# Side-chain replacements in a minibinder against a DUF2491 domain-containing protein

Target, a DUF2491 domain-containing protein: MFNTLKALFRATTEKPPEPNTGRPVAAGLPMGISQEDLEGLRLDGRVNIKLIGLRAHPDALFRWNDDDYHHIAAVGHVDLGQGAHLVRFYLDNDTWLQANIENGQVLEYKLFDFYRVAHLSDAEFDSLINGEDKQPDSIGAQTVSLTSTTEEARSCTYQRVWGDGDSLWSPPVVFEEQVMTTESVSARHVTHHAMLYERTIEGAERMEYLLLSAESDGEGSFMVVHNVGVDVASVDIDAM

Starting minibinder: MSEEKRKLLEEQIEIIRDIKEYLYNPGSMSEEELEEKLKRLVEILKEMKADPDIAKNKALKVLKKVQLFGGFSPSKYLNQ

Predicted starting complex, target first:
Amino acid sequence: MFNTLKALFRATTEKPPEPNTGRPVAAGLPMGISQEDLEGLRLDGRVNIKLIGLRAHPDALFRWNDDDYHHIAAVGHVDLGQGAHLVRFYLDNDTWLQANIENGQVLEYKLFDFYRVAHLSDAEFDSLINGEDKQPDSIGAQTVSLTSTTEEARSCTYQRVWGDGDSLWSPPVVFEEQVMTTESVSARHVTHHAMLYERTIEGAERMEYLLLSAESDGEGSFMVVHNVGVDVASVDIDAM
Amino acid sequence: MSEEKRKLLEEQIEIIRDIKEYLYNPGSMSEEELEEKLKRLVEILKEMKADPDIAKNKALKVLKKVQLFGGFSPSKYLNQ
């Protein structure tokens, strides 16, 4: 399974496949990718996701106990270059579904929860993304611990996925997200400085991911988000 | 929890509900009404500085959604 960082490092040695230019371009999607290629996911659509095995799992921080369809309120697109793209479907229940696309093909889906959000000053944001100042919770540290939002004594430790595993710090991956809604005249832009972390959910043979992301809108709003997520198989996505 | 904090939490819940409705149905309020609700939400967030972390996180999640797809930056209210 490729992750986003692996896709970036591979781009210098692989020719991307030709986009399918015969298909209509949907709002917020990369050129040549259709709603059908993305299980029918679309802006202003609805989606149901089956995650029965993780419902109320005692070791997971990720919670999914919803059997209903959720409205897709916004679609974010990240062009990572060299045929790699992220498409993010923002749902009405504080979650978002990400498609990782390489060379016109969806490689994986991950479902994330905006698990914990903090507002930062300019100085706090700079410190968080510049880990060479040896801040203990810098984005890019080898490990990160996250305290449960519901069980204050419970904490989980995640290991860094992107970058060199032996380094004490790896620089965050920087990318621009373009976000569209049904009301947008033009895309809204958010800059991300992110690092992906993972741990094994004990007893489930699944990974739980932490996408730690420092996010700026270019207008003075600086936030950090601890996104907690899991892999989702395409067969478990029911879009309408 | 003190009675004062309970009233703030109840007000926060209503404000968050209203802002979420706007994010999915922008006709549900005017932009002036939205700005007043955002100002009040940030005031409540600041008054709850030491407690409770869960309520702060709920407010910050809504402000994050505003940053992403609310049509404008929440910076005016967050950076006072």

All structures are model-generated, and the effects on binding are predicted from them, not measured.

## Helix 3 and the surrounding loops

The first mutant changes the binder's Phe69 to Tyr, and its predicted binding stays about level. In the loop after helix 3, either ring rests against the target's Ala74, Tyr90 and Thr181. Tyr also reaches target Ala73, while binder Lys65 stops packing against target Asp94. The added hydroxyl appears tolerated but brings no evident advantage. The starting design remains the template, the best design so far, from which each mutant is made and against which it is judged.

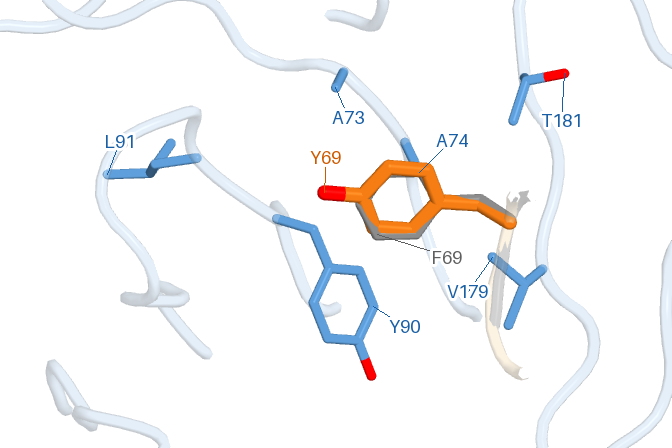
Binder Phe69 to Tyr beside target Ala73, Ala74, Tyr90 and Thr181, with the old side chain gray, the new one orange and the target blue. The close-ups each come from a single predicted structure, whose polar contacts are dashed; the text follows the consensus of the predictions, so the two can differ.

A mutant with Asp53 to Ile, Leu60 to Ile and Lys64 to Thr, all in helix 3, is expected to lose much of its affinity. It has no reliable modelled pose. In the template, Asp53 forms a salt bridge with target Arg116 and Leu60 touches target Val117. Lys64 lies across the target's Phe114, Val117, Met223 and Val225 and pairs with its Glu215. Losing both charges and adding β-branched residues to a helix could each contribute.

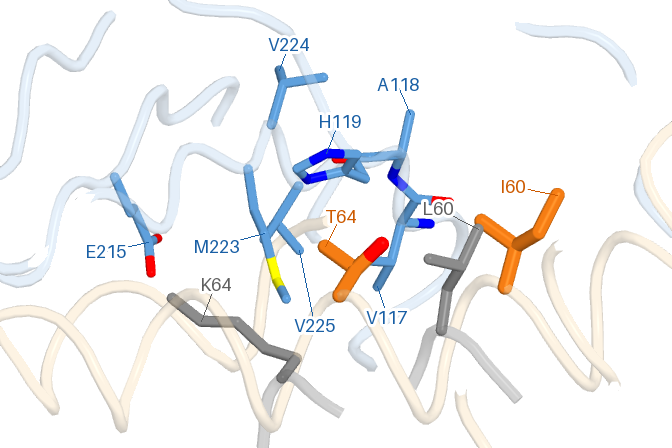
Binder Lys64 to Thr and Leu60 to Ile, overlaid on the template's pose near target Val117, Glu215, Met223 and Val225.

Compared with the template, the binder carrying Val66 to Gln shows a large loss of predicted affinity. The complex cannot be modelled with confidence. Val66, in helix 3, only grazes target Arg188, so its target contacts do not explain the result. It may instead support the binder's own packing.

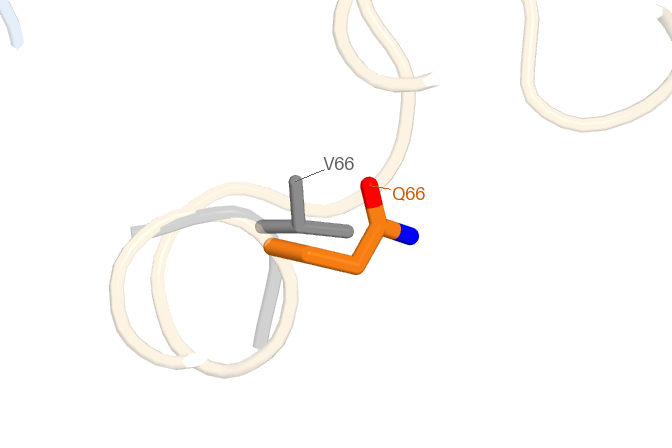
Binder Val66 to Gln, with no target residue near enough to be drawn.

With Pro26 to Arg, Phe69 to Tyr and Leu78 to Phe, predicted affinity rises above the template's. Each position keeps its partners: loop residue 26 meets target Glu183, residue 69 keeps its original patch, and residue 78 in helix 4 meets target His119. Binder Ile54 gains packing with target Thr149, and binder Gln67 with target Ser221 and Met223, while binder Asn79 loses a hydrogen bond to target Gly220. Arg plausibly suits an acidic neighbor and Phe a histidine ring, but neither is tested alone. This mutant becomes the template.

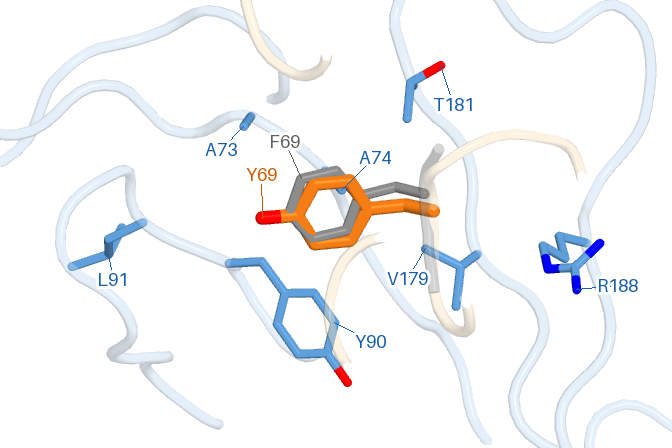
Binder Phe69 to Tyr among target Ala73, Ala74, Tyr90, Thr181 and Arg188.

## Helix 3 and the target's strands

Combining Lys20 to Met, Leu63 to Lys and Lys64 to Phe is computed to be a strongly affinity-reducing change. No dependable pose emerges. The replacements remove the salt bridges from Lys20, in helix 1, to target Asp94 and from Lys64 to target Glu215. They also put a charge in place of Leu63, which brushes target Met223. The loss cannot be assigned to any one of them.

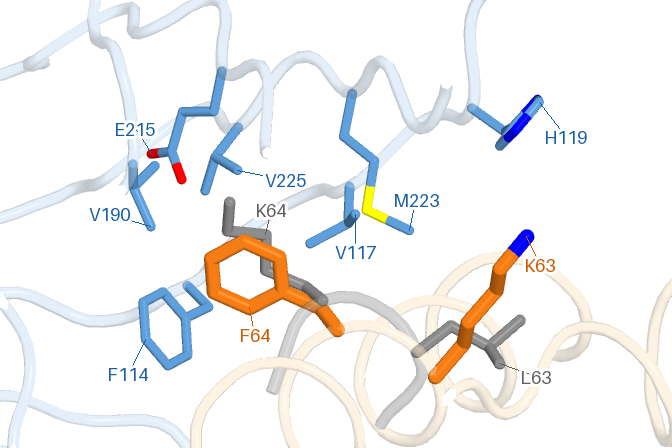
Binder Lys64 to Phe and Leu63 to Lys near target Phe114, Val117, Glu215 and Met223.

The next mutant pairs Leu60 to Asn with Gln67 to Lys, and its predicted binding worsens sharply. Its placement on the target is uncertain. Asn puts a polar group where Leu60 meets target Val117. Lys lacks the amide of Gln67, a residue that hydrogen-bonds to target Ser221 and the backbone of target Glu215. The nearby acidic residues apparently do not compensate.

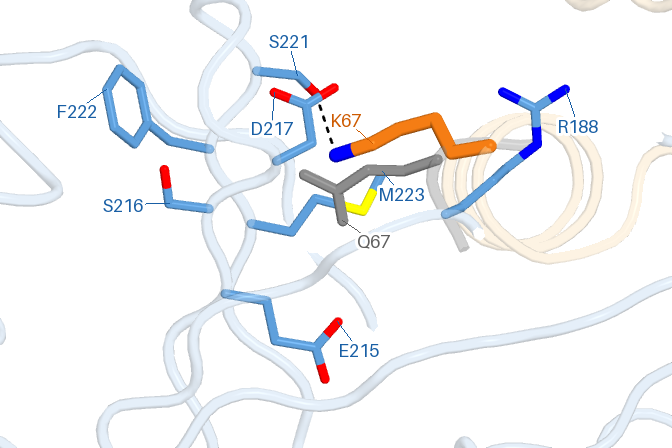
Binder Gln67 to Lys near target Glu215, Asp217, Ser221 and Met223.

The mutant with Lys61 to Trp, Lys64 to Asn and Pro74 to Thr is expected to lose substantial affinity. Again no trustworthy pose results. Template Lys61 packs against the target's Asp94, Phe114 and Tyr115, pairs with its Asp113 and hydrogen-bonds to the Phe114 backbone. Trp cannot supply that charge, Asn is probably too short to cover the patch beneath Lys64, and Thr removes a loop proline that rests on target Ser221.

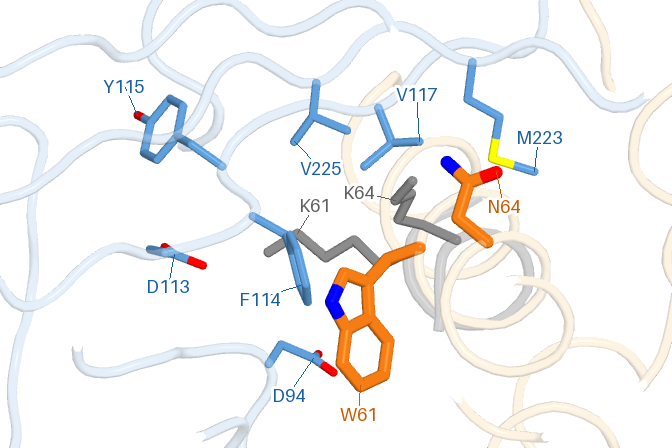
Binder Lys61 to Trp and Lys64 to Asn, overlaid on the template's pose near target Asp94, Asp113, Phe114 and Met223.

Relative to the template, the binder carrying only Leu63 to Ala shows a large drop in predicted affinity. Both side chains make just glancing contact with target Met223, and binder Ile54 loses its packing with target Thr149. These small differences hardly account for the drop. Leucine's nonpolar bulk may help hold helix 3 in place.

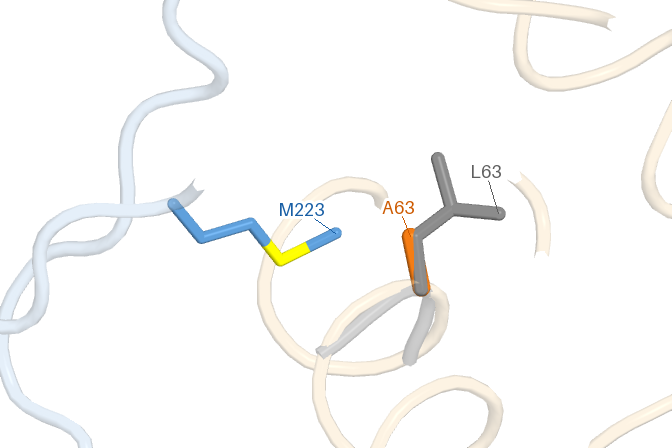
Binder Leu63 to Ala beside target Met223.

With Pro52 to Arg and Leu60 to Phe, modelled affinity sinks below the template's. Loop residue 52 has no stable target contact in either form. Phe60 extends from target Val117 to Ala118 and His119, and binder Tyr69 gains target Ala73. However, binder Gln67 loses packing with target Ser221 and Met223, as does binder Leu68 with target Val190. The larger ring may shift the helix, or the loop may need its proline.

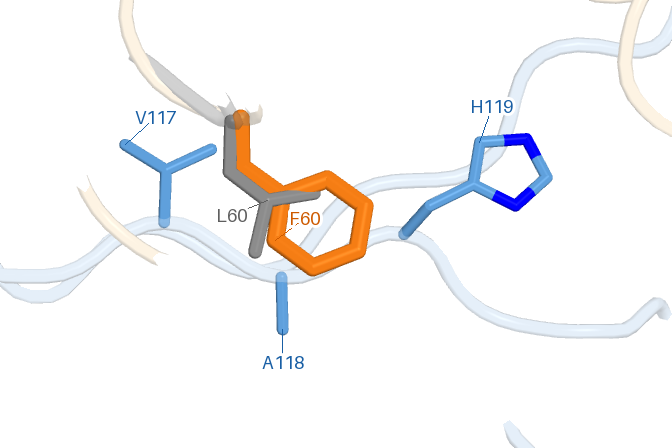
Binder Leu60 to Phe beside target Val117, Ala118 and His119.

The pair Val66 to Leu and Phe72 to Leu is predicted to reduce affinity. Leu66, like Val, scarcely reaches target Arg188. Loop residue 72 loses its backbone hydrogen bond to that arginine, which suggests that these conservative replacements alter how the loop sits.

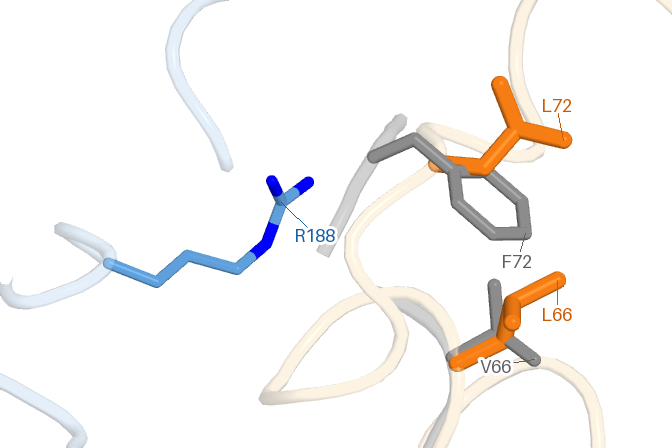
Binder Phe72 to Leu and Val66 to Leu near target Arg188.

Another mutant combines Lys64 to Tyr with Gln67 to Phe, and its predicted binding improves. Tyr64 still covers the target's Phe114, Val117, Met223 and Val225, and trades the salt bridge with target Glu215 for a hydrogen bond and packing. Phe67 gives up the amide's hydrogen bonds but keeps its backbone bond to target Arg188, and spreads over the target's Val190, Glu215, Ser216, Asp217, Ser221 and Met223.

Binder Ser73 and Ser75 gain hydrogen bonds to target Ser221, although binder Leu68 loses target Phe114 and Val190. Together the rings probably cover this partly nonpolar surface better than the flexible polar side chains do. Both replacements enter the template.

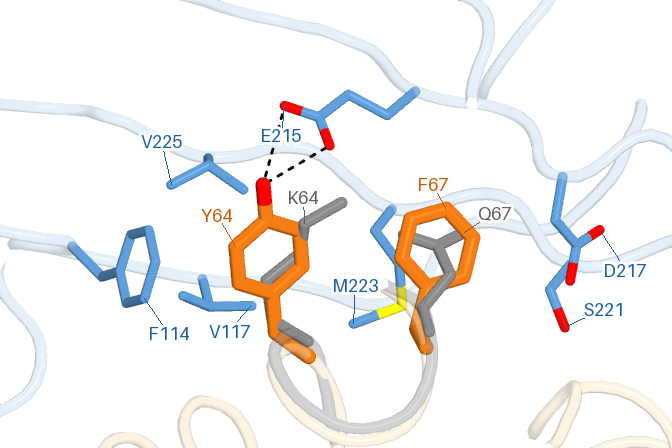
Binder Gln67 to Phe and Lys64 to Tyr against target Phe114, Val117, Glu215, Ser221 and Met223.

## The loops and helix 3 contacts

The Asp51 to Pro mutant is expected to gain affinity. Neither residue makes a lasting target contact, and the only addition is packing between binder Pro74 and target Ser221. The contacts therefore explain little, though proline may stiffen the loop leading into helix 3. Pro51 is carried forward in the template.

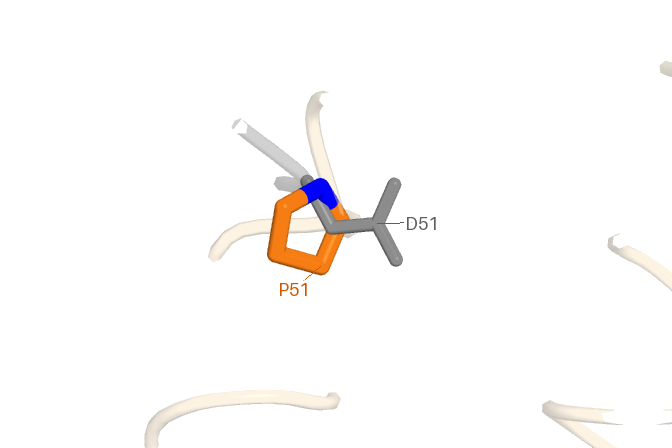
Binder Asp51 to Pro, with no target residue within drawing range.

Against this template, the binder carrying Leu68 to Lys, Tyr69 to Thr and Ser73 to Thr shows a loss of predicted affinity. Lys68, in helix 3, keeps target Tyr90, reaches target Val179 and forms salt bridges with target Glu177 and Glu215. Thr69, however, retains only target Ala74 from the ring's patch. Thr73 still bonds to target Asp217 but loses Ser221 and Glu219, and binder Ser75 loses target Glu219 and Gly220. The new ion pairs apparently do not offset the poorer fit.

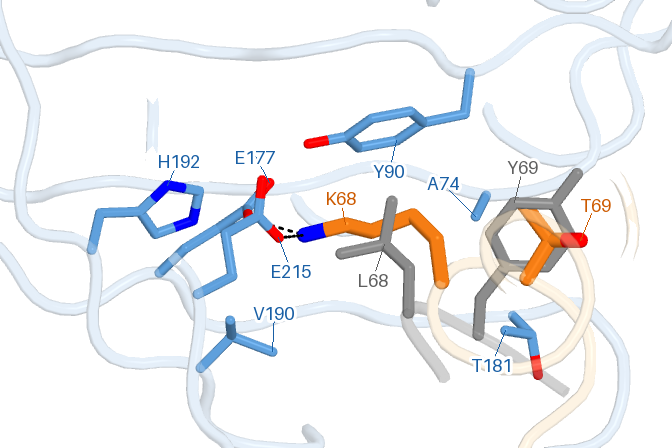
Binder Leu68 to Lys and Tyr69 to Thr near target Ala74, Tyr90, Glu177 and Glu215.

With Leu60 to Ile and Phe67 to Gln, computed affinity falls far below the template's. Ile60 keeps target Val117 and adds Ala118. Gln67 hydrogen-bonds to target Ser221 but packs only against Asp217, and binder Ser73 and Ser75 lose their bonds to that serine. This fits an important role for the Phe67 ring, although Ile60 occurs in an earlier unfavorable mutant and may share responsibility.

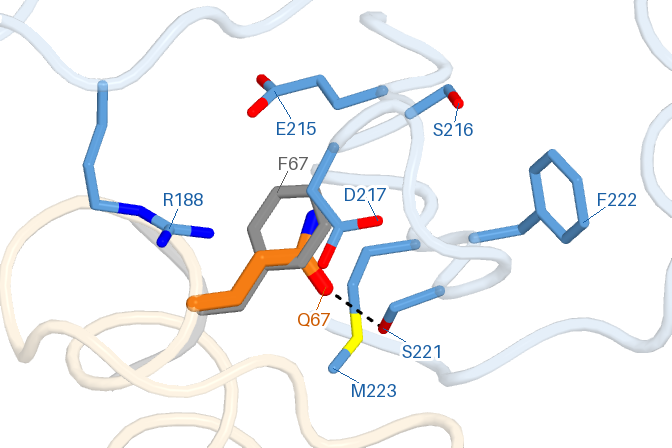
Binder Phe67 to Gln near target Glu215, Asp217, Ser221 and Met223.

The combination of Tyr64 to Trp, Phe67 to Tyr and Tyr69 to Trp is predicted to reduce affinity severely. Trp64 loses target Val117 and the hydrogen bond to target Glu215. Tyr67 packs against the target's Arg188, Val190 and Glu215 but leaves its Ser216, Asp217, Ser221 and Met223. Trp69 keeps the same partners as Tyr. Aromatic character alone thus seems insufficient, with ring size and shape probably mattering at 64 and 67.

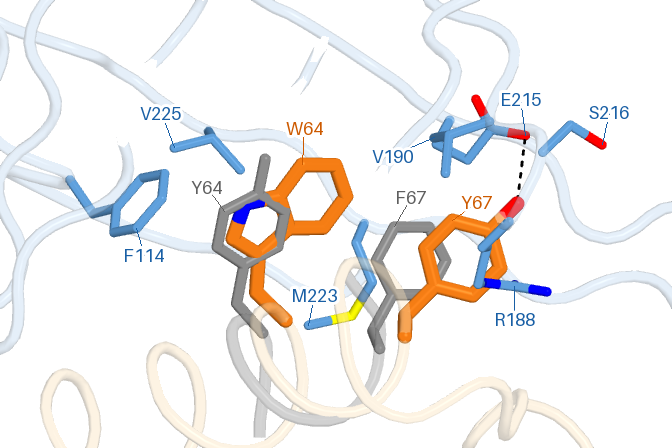
Binder Phe67 to Tyr and Tyr64 to Trp near target Phe114, Arg188, Val190, Glu215 and Met223.

A further mutant carries Ile54 to Lys, Leu68 to Arg and Phe78 to Trp, and its modelled binding worsens greatly. Residue 54 remains marginal at target Thr149, and Trp78 keeps target His119. Arg68 hydrogen-bonds to target Tyr90 and pairs with target Glu177 and Glu215, but also approaches the like charge of target Arg88. Binder Lys65, Tyr69 and Pro74 lose some packing. As with Lys68, salt bridges here accompany a loss, possibly because a charge is costly to bury at this site.

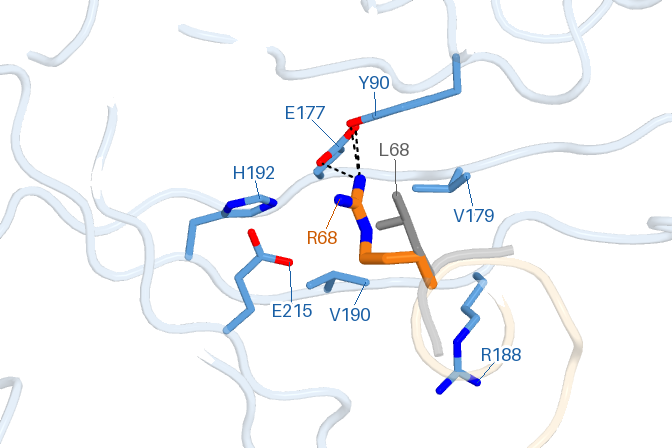
Binder Leu68 to Arg among target Tyr90, Glu177, Val190 and Glu215.

The mutant with Tyr69 to Pro and Ser73 to Tyr is expected to lose much of its affinity. Modelling finds no convincing pose. Pro removes the ring lying on target Tyr90 and its neighbors and constrains the backbone. Tyr puts bulk where the small Ser73 hydrogen-bonds to target Asp217 and Ser221. Either could distort the loop.

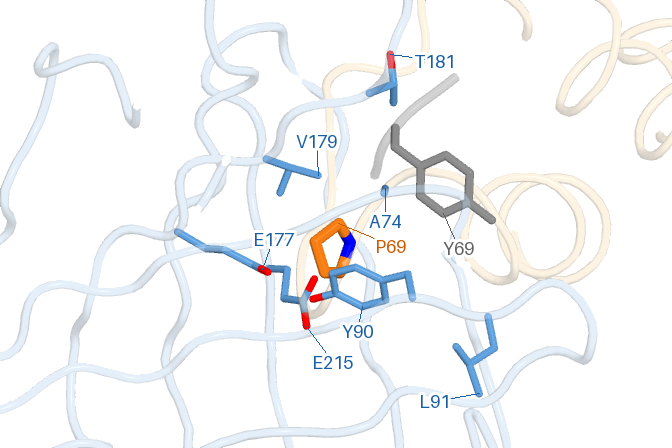
Binder Tyr69 to Pro, overlaid on the template's pose near target Ala74, Tyr90 and Thr181.

## Helix 1

Compared with the template, the binder carrying Tyr24 to Asp shows essentially no change in predicted affinity. Tyr24 hydrogen-bonds to target Arg46 and packs against target His71. Asp instead hydrogen-bonds to His71 and sits near the like-charged target Asp92, while binder Lys20 gains a salt bridge with target Asp94. Gains and losses appear to balance, and the template keeps Tyr24.

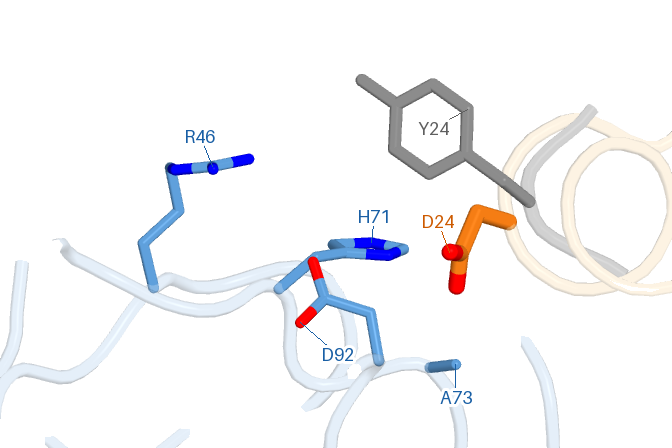
Binder Tyr24 to Asp near target Arg46, His71, Ala73 and Asp92.

## The complete interface

The best design overall carries Pro26 to Arg, Asp51 to Pro, Lys64 to Tyr, Gln67 to Phe, Phe69 to Tyr and Leu78 to Phe. It is predicted to bind far better than the starting design, and its interface is modelled with confidence.

Final minibinder: MSEEKRKLLEEQIEIIRDIKEYLYNRGSMSEEELEEKLKRLVEILKEMKAPPDIAKNKALKVLYKVFLYGGFSPSKYFNQ

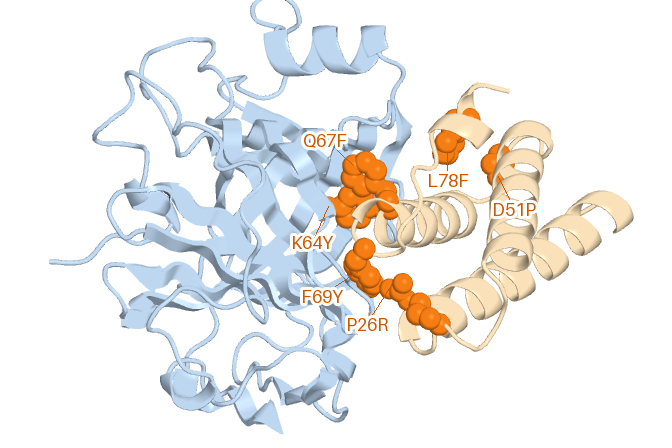
The final complex, with the target pale blue, the binder pale orange and the side chains that differ from the start as orange spheres.

The predictions favor a binder that lays helix 3 across the target's strands. At its center, Tyr64 covers the nonpolar patch around target Phe114 and Met223 while bonding to target Glu215, and Phe67 spans target Val190 to Ser221. Leu60 meets target Val117, and Leu68 and a Phe or Tyr at 69 meet target Tyr90.

Around this core, the favored design keeps Asp53 against target Arg116, Asn57 on the backbone of target Tyr115 and Val117, and Lys61 and Lys65 against target Asp113 and Asp94. Small Ser73 and Ser75 bond to the target loop from Asp217 to Ser221, with Phe78 on target His119 and Arg26 by target Glu183. Binder position 24 accepts Tyr or Asp. Pro51, Leu63 and Val66 matter despite little or no target contact, probably by supporting the binder's shape.

The predictions most directly disfavor Ala at binder position 63 and Gln at 66. With less certainty, because these replacements come in combinations, they also disfavor short polar residues at 64, larger rings at 64 and 67, positive charge at 67 or 68, replacing Leu60 or Ser73, and removing the ring at 69.